# Editing a nanobody against a HicB-like antitoxin

The target is the HicB-like antitoxin of toxin-antitoxin system domain-containing protein from Chroococcales.

Target sequence: MPTLPIFFFNMITYIATIHKDKDSDYGVQFYDFPGCISAGESIEEAKMMAKEALIGHINLMVTDGDVIPTPSTLESILKDKDYQDAVAFTTVEISEAILTNENLYVKNM

Starting nanobody, numbered sequentially along the chain: QVQLVESGGGPVEAGGSLRLSCAASGRTDGIYVMAWFRQAPGKEREFLSVLSWRDGRTSIADSVKGRFTMSRDPAKITVYLQMNGLKPEDTAVYYCAALQEGSFRLPWRAENYADWGQGTQVTVSS

In silico complex, binder last:
Amino acid sequence: MPTLPIFFFNMITYIATIHKDKDSDYGVQFYDFPGCISAGESIEEAKMMAKEALIGHINLMVTDGDVIPTPSTLESILKDKDYQDAVAFTTVEISEAILTNENLYVKNM
Amino acid sequence: QVQLVESGGGPVEAGGSLRLSCAASGRTDGIYVMAWFRQAPGKEREFLSVLSWRDGRTSIADSVKGRFTMSRDPAKITVYLQMNGLKPEDTAVYYCAALQEGSFRLPWRAENYADWGQGTQVTVSS
């Protein structure tokens, strides 16, 4: 056993798509999490808000006993016409521990 | 099918406030967002706000940020739009819309919604 908590904590990466319609903020959507939304006044802010939104959304899904979906690839997301006009993408990494309602957010060495 | 019924519109003086309600009924189990749009005469429907049903998170359009606030009552499956500091340019029909499971559509785009209320008129006089 290399290190106790790290041995059980793989990272899972989801893709946020960032969109800008005429006269709007930058909207954030997660293809894998319908209803997980946020926004930002800039792409940089939208990227920061995306992580916060996903973590909160996943915590509620786990609490509700819902299945956390496996990540879609960018290629599969871009087959959906709604997502083809995204102006940016960002990755959000989530520890596998959060998916099991284990709150070990740091390496325990 | 989900049914959406808006209420709370009406005449109001500039600077005033209104609270709109939208109650959902029917097949509500799959709703994952609810949204407010408005349509002024001769214009396209304008996105105002969206609420994520699971976490209650909202996003508000820049044009009304600071004046409009969206909220919900999950027990009544109802969303609200609190409108403060109303101006004559806020005069429009206000619509509620919902997205249900089975759709991965972008929620700030009116064309992505199939489920709409009938609308409630807001008229702001100077």

All structures and binding effects here are computational predictions, with no experimental measurements behind them.

## Tyr32Lys + Asp55Lys

This variant ranks far below the starting design. Originally, the binder's Tyr32 in CDR1 rests against target Pro34 and Gly35, while Asp55 in CDR2 grazes target His57 and Leu60. With both lysines present, the binding position cannot be modelled reliably, so the contacts cannot say which edit is responsible.

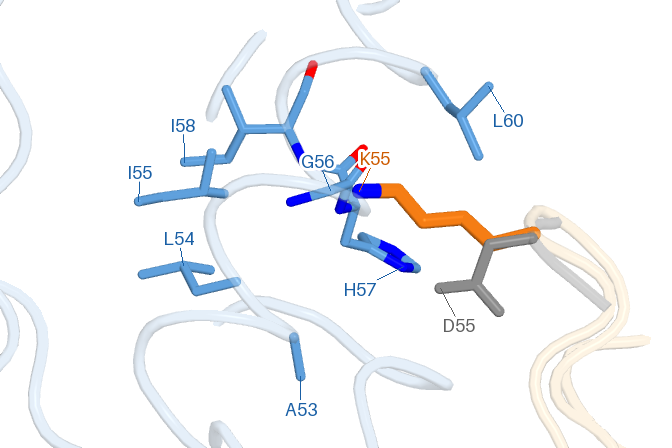
Asp55Lys, overlaid on the earlier design's pose near target Ala53, His57 and Leu60, with the old side chain gray, the new one orange and target residues blue. Throughout, dashed lines are the polar contacts of just the one model drawn; the description keeps to bonds found in a majority of the models.

## Arg54Tyr + Asn112Tyr

The pair brings a predicted loss against the start. Binder Arg54 in CDR2 lies along target His57, Leu60 and Met61 and forms salt bridges with Asp64 and Asp66. Tyrosine keeps that packing but offers only neutral hydrogen bonds, so losing the charge may matter. In CDR3, Tyr112 only brushes target Asp82, as asparagine did, and binder Phe104 loses its packing on target Tyr31 and Pro34.

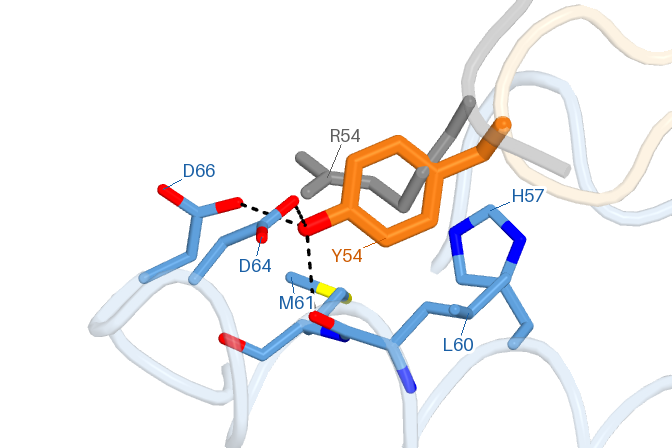
Arg54Tyr beside target His57, Leu60, Met61, Asp64 and Asp66.

## Arg54Asn + Arg105Phe

A large predicted loss follows, with no dependable model of the complex. Both binder arginines had paired with target aspartates: Arg54 with Asp64 and Asp66, and Arg105 in CDR3 with Asp82. Neither replacement can form a salt bridge, a plausible cause, although their effects cannot be separated.

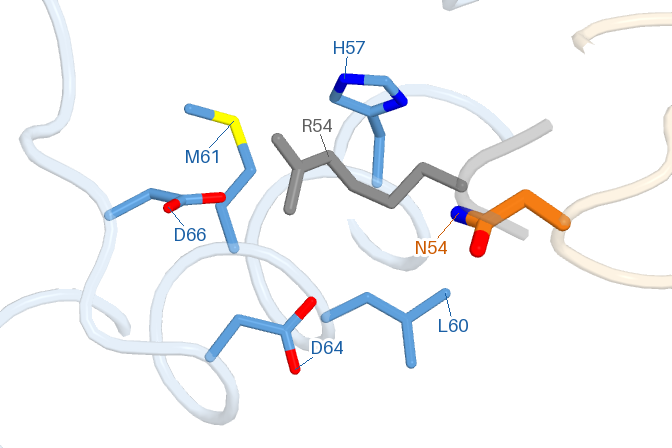
Arg54Asn with target His57, Leu60, Met61, Asp64 and Asp66.

## Asp55Asn

On its own, this edit ranks lower than the start. Binder Asn55 gains a hydrogen bond to target His57, which aspartate scarcely reached, and binder Lys65 gains a salt bridge to target Glu41. These contacts do not explain the loss: an added bond need not improve a design.

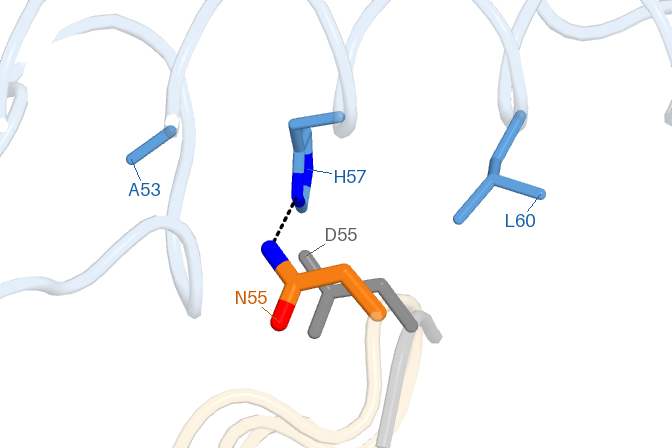
Asp55Asn near target Ala53, His57 and Leu60.

## Phe104Leu

This variant ranks higher and becomes the current lead. In CDR3, leucine keeps phenylalanine's packing against target Tyr31 and Pro34 and its backbone hydrogen bond to Tyr83. Nearby, binder Arg105 gains a salt bridge to target Asp80, while binder Leu106 and Arg109 form new bonds to target Asp82. The smaller side chain may let the loop settle against this acidic patch, outweighing a lost salt bridge between binder Arg57 and target Glu52.

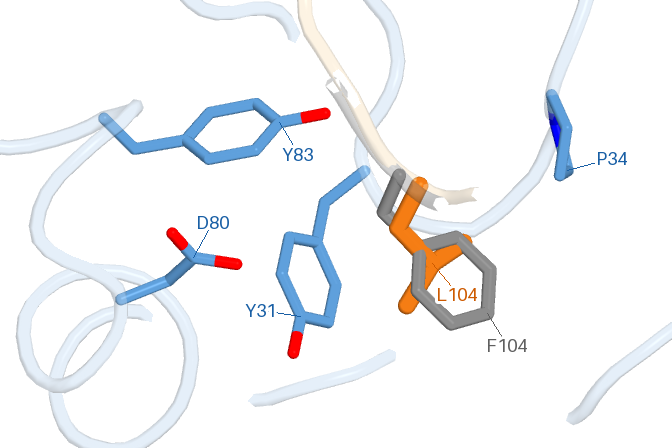
Phe104Leu among target Tyr31, Pro34, Asp80 and Tyr83.

## Trp108Phe + Asn112Ser

The ranking is essentially unchanged, and the current lead stays. Binder Trp108 in CDR3 covers target His19, Gly27 and Val28, whereas phenylalanine reaches only Gly27. Ser112 drops asparagine's hydrogen bond to target Asp82, and the loop's newly gained bonds disappear. Binder Pro107 now meets target Gln29, but the contacts do not clearly explain why the variant holds level.

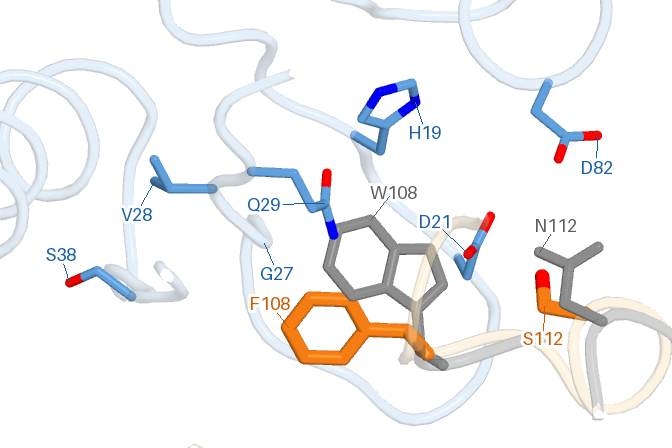
Trp108Phe + Asn112Ser with target His19, Gly27, Val28, Gln29 and Asp82.

## Arg54Lys + Leu104Arg

Together these give a predicted gain, and both enter the current lead. Binder Lys54 retains the salt bridges to target Asp64 and Asp66, though it no longer reaches Met61. Binder Arg104 gives up target Pro34 but still lies against Tyr31 and adds a hydrogen bond to its backbone. Arginine's long stem and polar tip can supply packing and hydrogen bonding at once, which may help here, though neither edit is tested alone.

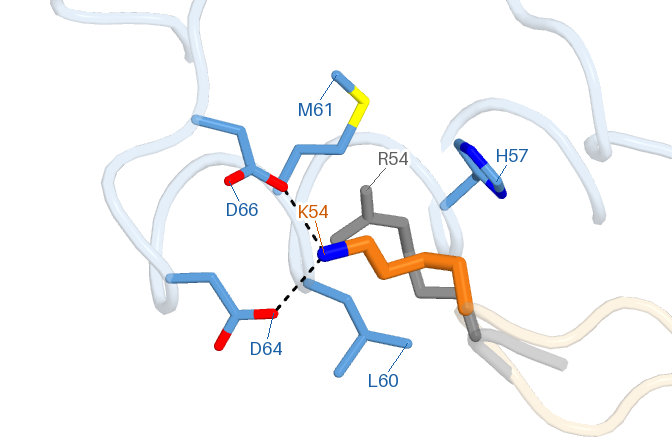
Arg54Lys beside target His57, Leu60, Met61, Asp64 and Asp66.

## Tyr32Phe + Ser59His

No appreciable change is predicted, so neither edit is kept. Binder Phe32 sits against target Pro34 just as tyrosine does, suggesting that the hydroxyl contributes little in this lead. In CDR2, His59 makes fuller contact with target Ala39 than serine did, without evident benefit.

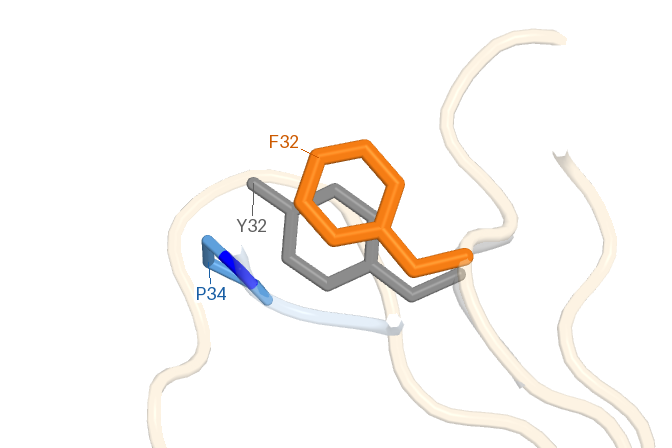
Tyr32Phe next to target Pro34.

## Trp108Phe

Made alone, this edit ranks below the current lead. Phenylalanine retains the contact with target Gly27 but loses His19 and Val28, and it lacks the ring NH for tryptophan's hydrogen bond to target Asp21. Binder Arg105 and Leu106 also lose bonds. The larger ring appears useful here; the earlier neutral result involved a different lead and an accompanying edit.

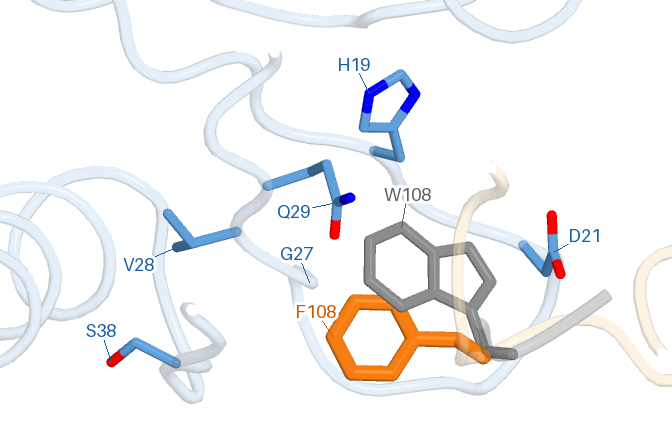
Trp108Phe near target His19, Asp21, Gly27 and Val28.

## Val33Gly + Asn112Asp

This combination ranks much lower. In CDR1, glycine removes valine's faint contact with target Gly35 and may loosen the loop. Binder Asp112 loses asparagine's hydrogen bond to target Asp82, and its negative charge could be repelled there. Either edit might contribute to the accompanying loss of contacts at binder Arg105 and Leu106.

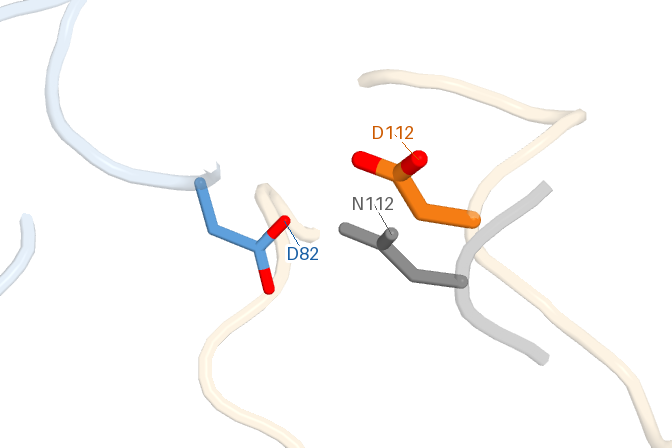
Asn112Asp with target Asp82.

## Val33Phe + Asp55Tyr

The variant earns a predicted gain and takes over as the current lead. Binder Phe33 lies against target Gly35 and Ile37, where valine only skimmed Gly35. Binder Tyr55 trades aspartate's hydrogen bond to target His57 for packing along His57, Leu60 and Met61, plus hydrogen bonds to Asp64 and Asp66.

A ring tipped with a hydroxyl seems well matched to this hydrophobic helix face and its acidic edge. Both edits cover more nonpolar surface, however, so the credit cannot be assigned to either.

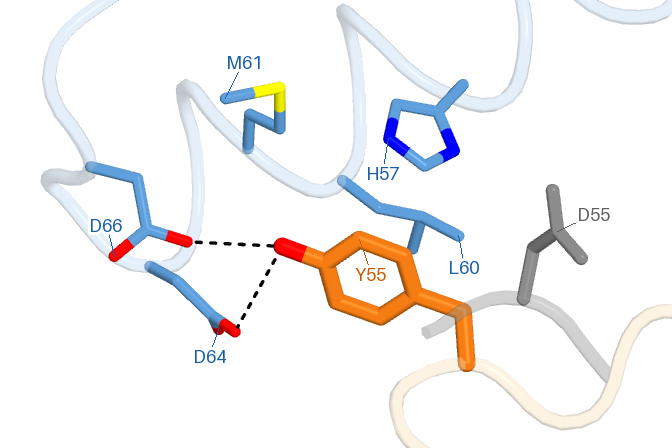
Asp55Tyr alongside target His57, Leu60, Met61, Asp64 and Asp66.

## Arg57Pro + Arg104Pro

The predicted loss is large. Binder Arg57 in CDR2 had touched target Ile37 and Ala53 and paired with Glu52; proline makes no lasting contact. Binder Pro104 meets target Pro34 but loses arginine's hydrogen bonds to Gln29, Tyr31 and Tyr83. Proline has no backbone NH and restricts loop shape, so either edit could disturb more than its own site.

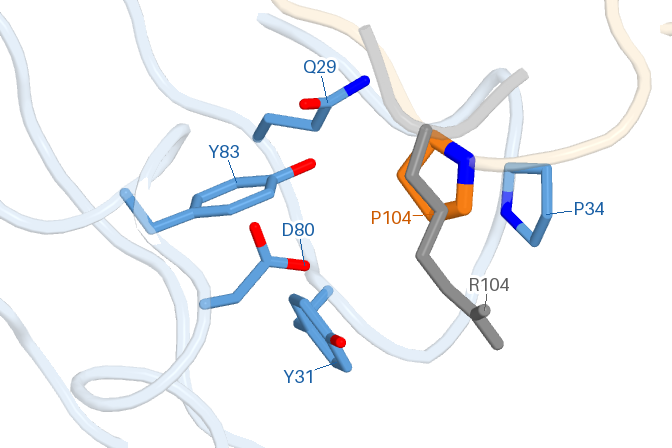
Arg104Pro among target Gln29, Tyr31, Pro34 and Tyr83.

## Arg105Trp

This single edit falls far below the current lead. Binder Trp105 keeps the backbone hydrogen bond to target Gln29 and finds Pro34, but forfeits the salt bridges to Asp80 and Asp82. Its neighbours Arg104 and Leu106 lose contacts too. New aromatic packing appears a poor substitute for positive charge at this position.

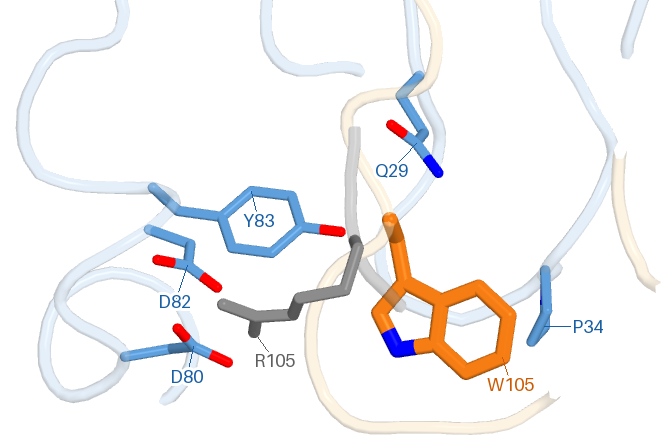
Arg105Trp near target Gln29, Pro34, Asp80 and Asp82.

## Phe33Tyr

Adding this hydroxyl lowers the ranking. Binder Tyr33 still rests on target Gly35 and Ile37 and even gains a hydrogen bond to the Gly35 backbone. In CDR3, however, Leu106 and Arg109 lose bonds to target Asp82, and Trp108 loses its bond to target Asp21. Accommodating the hydroxyl may shift the binder at that loop's expense.

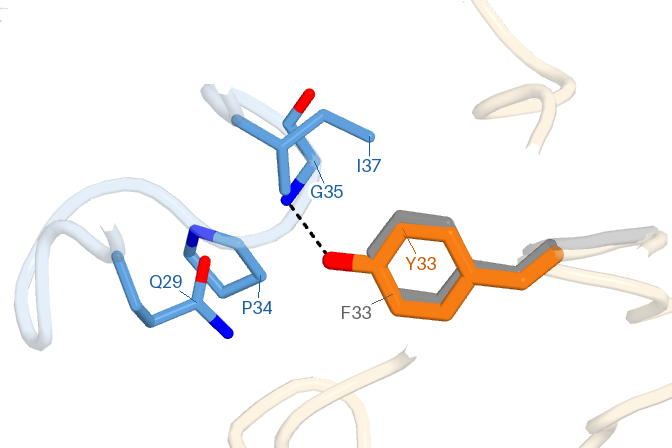
Phe33Tyr beside target Pro34, Gly35 and Ile37.

## Ala110Pro

The variant ranks about level with the current lead and is not adopted. Neither alanine nor proline at this CDR3 position stays in contact with the target, which probably explains the tolerance. A new hydrogen bond from binder Arg57 to the backbone of target Ile37 brings no clear advantage.

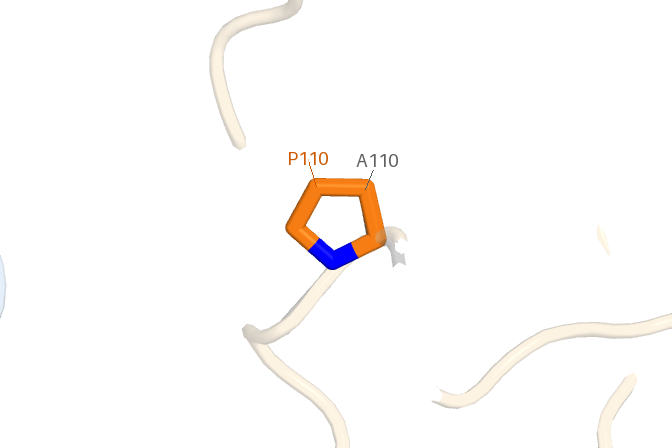
Ala110Pro, with no target residue close enough to be drawn.

## Arg105Asp

Reversing the charge produces a large predicted loss. The backbone hydrogen bond to target Gln29 survives, but the salt bridges to Asp80 and Asp82 vanish, and binder Asp105 sits close to the similarly charged Asp82. Repulsion may add to the damage, although the tryptophan variant suggests that losing arginine is already costly.

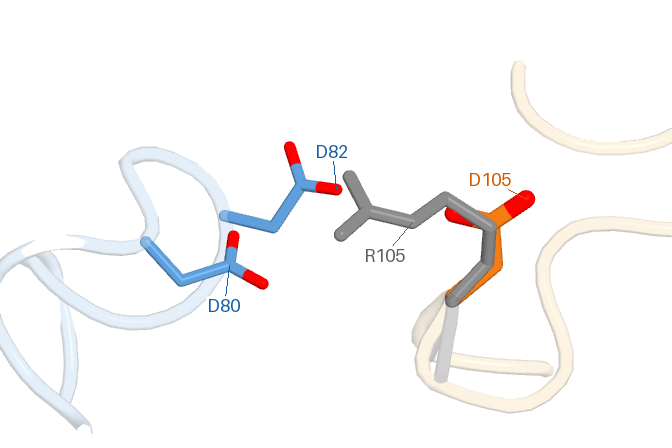
Arg105Asp with target Asp80 and Asp82.

## Pro107Asp

This edit also ranks far lower. Binder Pro107 in CDR3 rests against target Ile37; aspartate loses that contact and only grazes Gln29. Binder Arg104 and Leu106 lose backbone hydrogen bonds as well. Proline probably supplies both a nonpolar partner for Ile37 and a rigid bend that positions its neighbours.

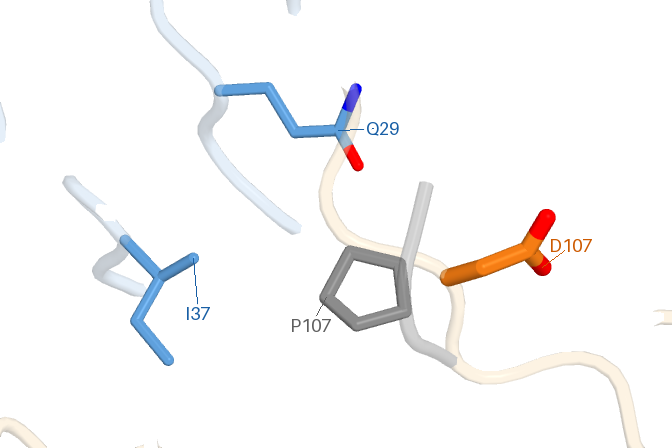
Pro107Asp near target Gln29 and Ile37.

## Tyr32His + Arg104Leu

The pair shows a large predicted loss. Binder His32 still touches target Pro34 but loses tyrosine's hydrogen bond to that backbone and its contact with Gly35. Binder Leu104 packs against target Tyr31 and Tyr83 but lacks arginine's hydrogen bonds to Gln29 and Tyr31. Since leucine served well in an earlier lead, the loss may reflect His32, the changed surroundings, or both.

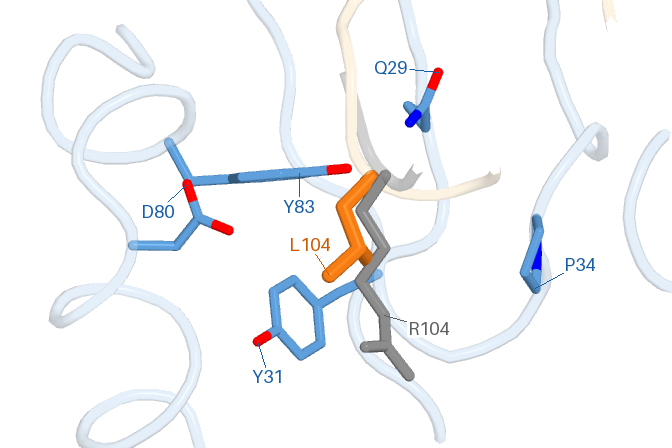
Arg104Leu among target Gln29, Tyr31, Pro34 and Tyr83.

## Ser59Thr + Arg105Thr

This variant ranks far beneath the current lead. Binder Thr59 keeps serine's contact with target Ile37 and adds Ser38. Binder Thr105 retains the backbone bond to target Gln29 but loses the salt bridges to Asp80 and Asp82. Given the single edits at 105, losing arginine is the likelier cause, though a cost from Thr59 cannot be excluded.

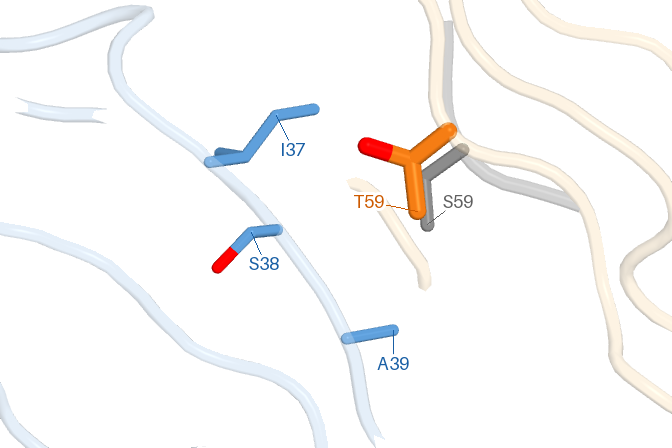
Ser59Thr beside target Ile37, Ser38 and Ala39.

## The resulting design

The best design carries Val33Phe + Arg54Lys + Asp55Tyr + Phe104Arg, with position 104 reached by way of leucine. It ranks far above the start, and its interface is predicted with confidence.

Final sequence: QVQLVESGGGPVEAGGSLRLSCAASGRTDGIYFMAWFRQAPGKEREFLSVLSWKYGRTSIADSVKGRFTMSRDPAKITVYLQMNGLKPEDTAVYYCAALQEGSRRLPWRAENYADWGQGTQVTVSS

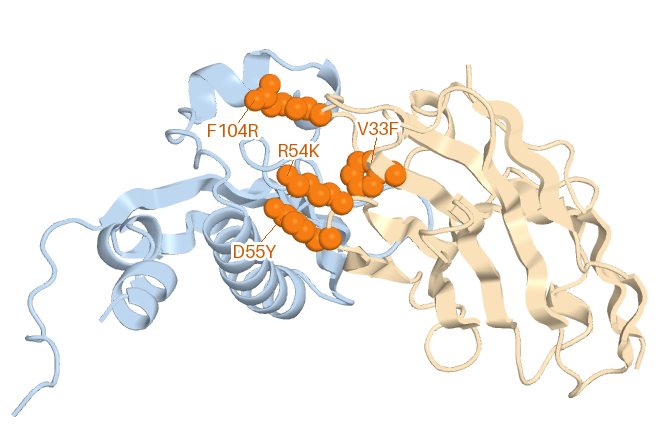
The whole final complex, with the target pale blue, the binder pale orange and side chains that differ from the start as orange spheres.

## What this target wants from a binder

The predictions favor positive charge in CDR3 facing the target's acidic residues. Binder Arg105, paired with target Asp80 and Asp82, has the strongest support, since every variant replacing it ranks far lower. Binder Arg109 engages target Asp21, Asp82 and Asp85, but is never edited.

The same loop needs well-placed packing. Binder Pro107 against target Ile37 and Trp108 over target His19, Gly27 and Val28 are each supported by a single edit, and the untested Leu106 contacts target His19, Asp82 and Tyr83. At binder position 104, leucine is favored over phenylalanine, while arginine, bonding to the backbone of target Tyr31, belongs to a further winning pair.

In CDR1, the models favor an aromatic ring at 32 against target Pro34, and phenylalanine over tyrosine at 33 against target Gly35 and Ile37. In CDR2, they favor a positive residue at 54 near target Asp66, Tyr55 along target His57, Leu60 and Met61, and Arg57 beside target Glu52, though these preferences rest on paired edits.

The predictions argue against neutral or acidic residues at binder position 105, aspartate at 107 and a smaller ring at 108. Proline is tolerated at 110, away from the target, but looks risky at the contact positions 57 and 104. Above all, a new local contact is unlikely to pay off if CDR3 loses its hold on the target's acidic patch.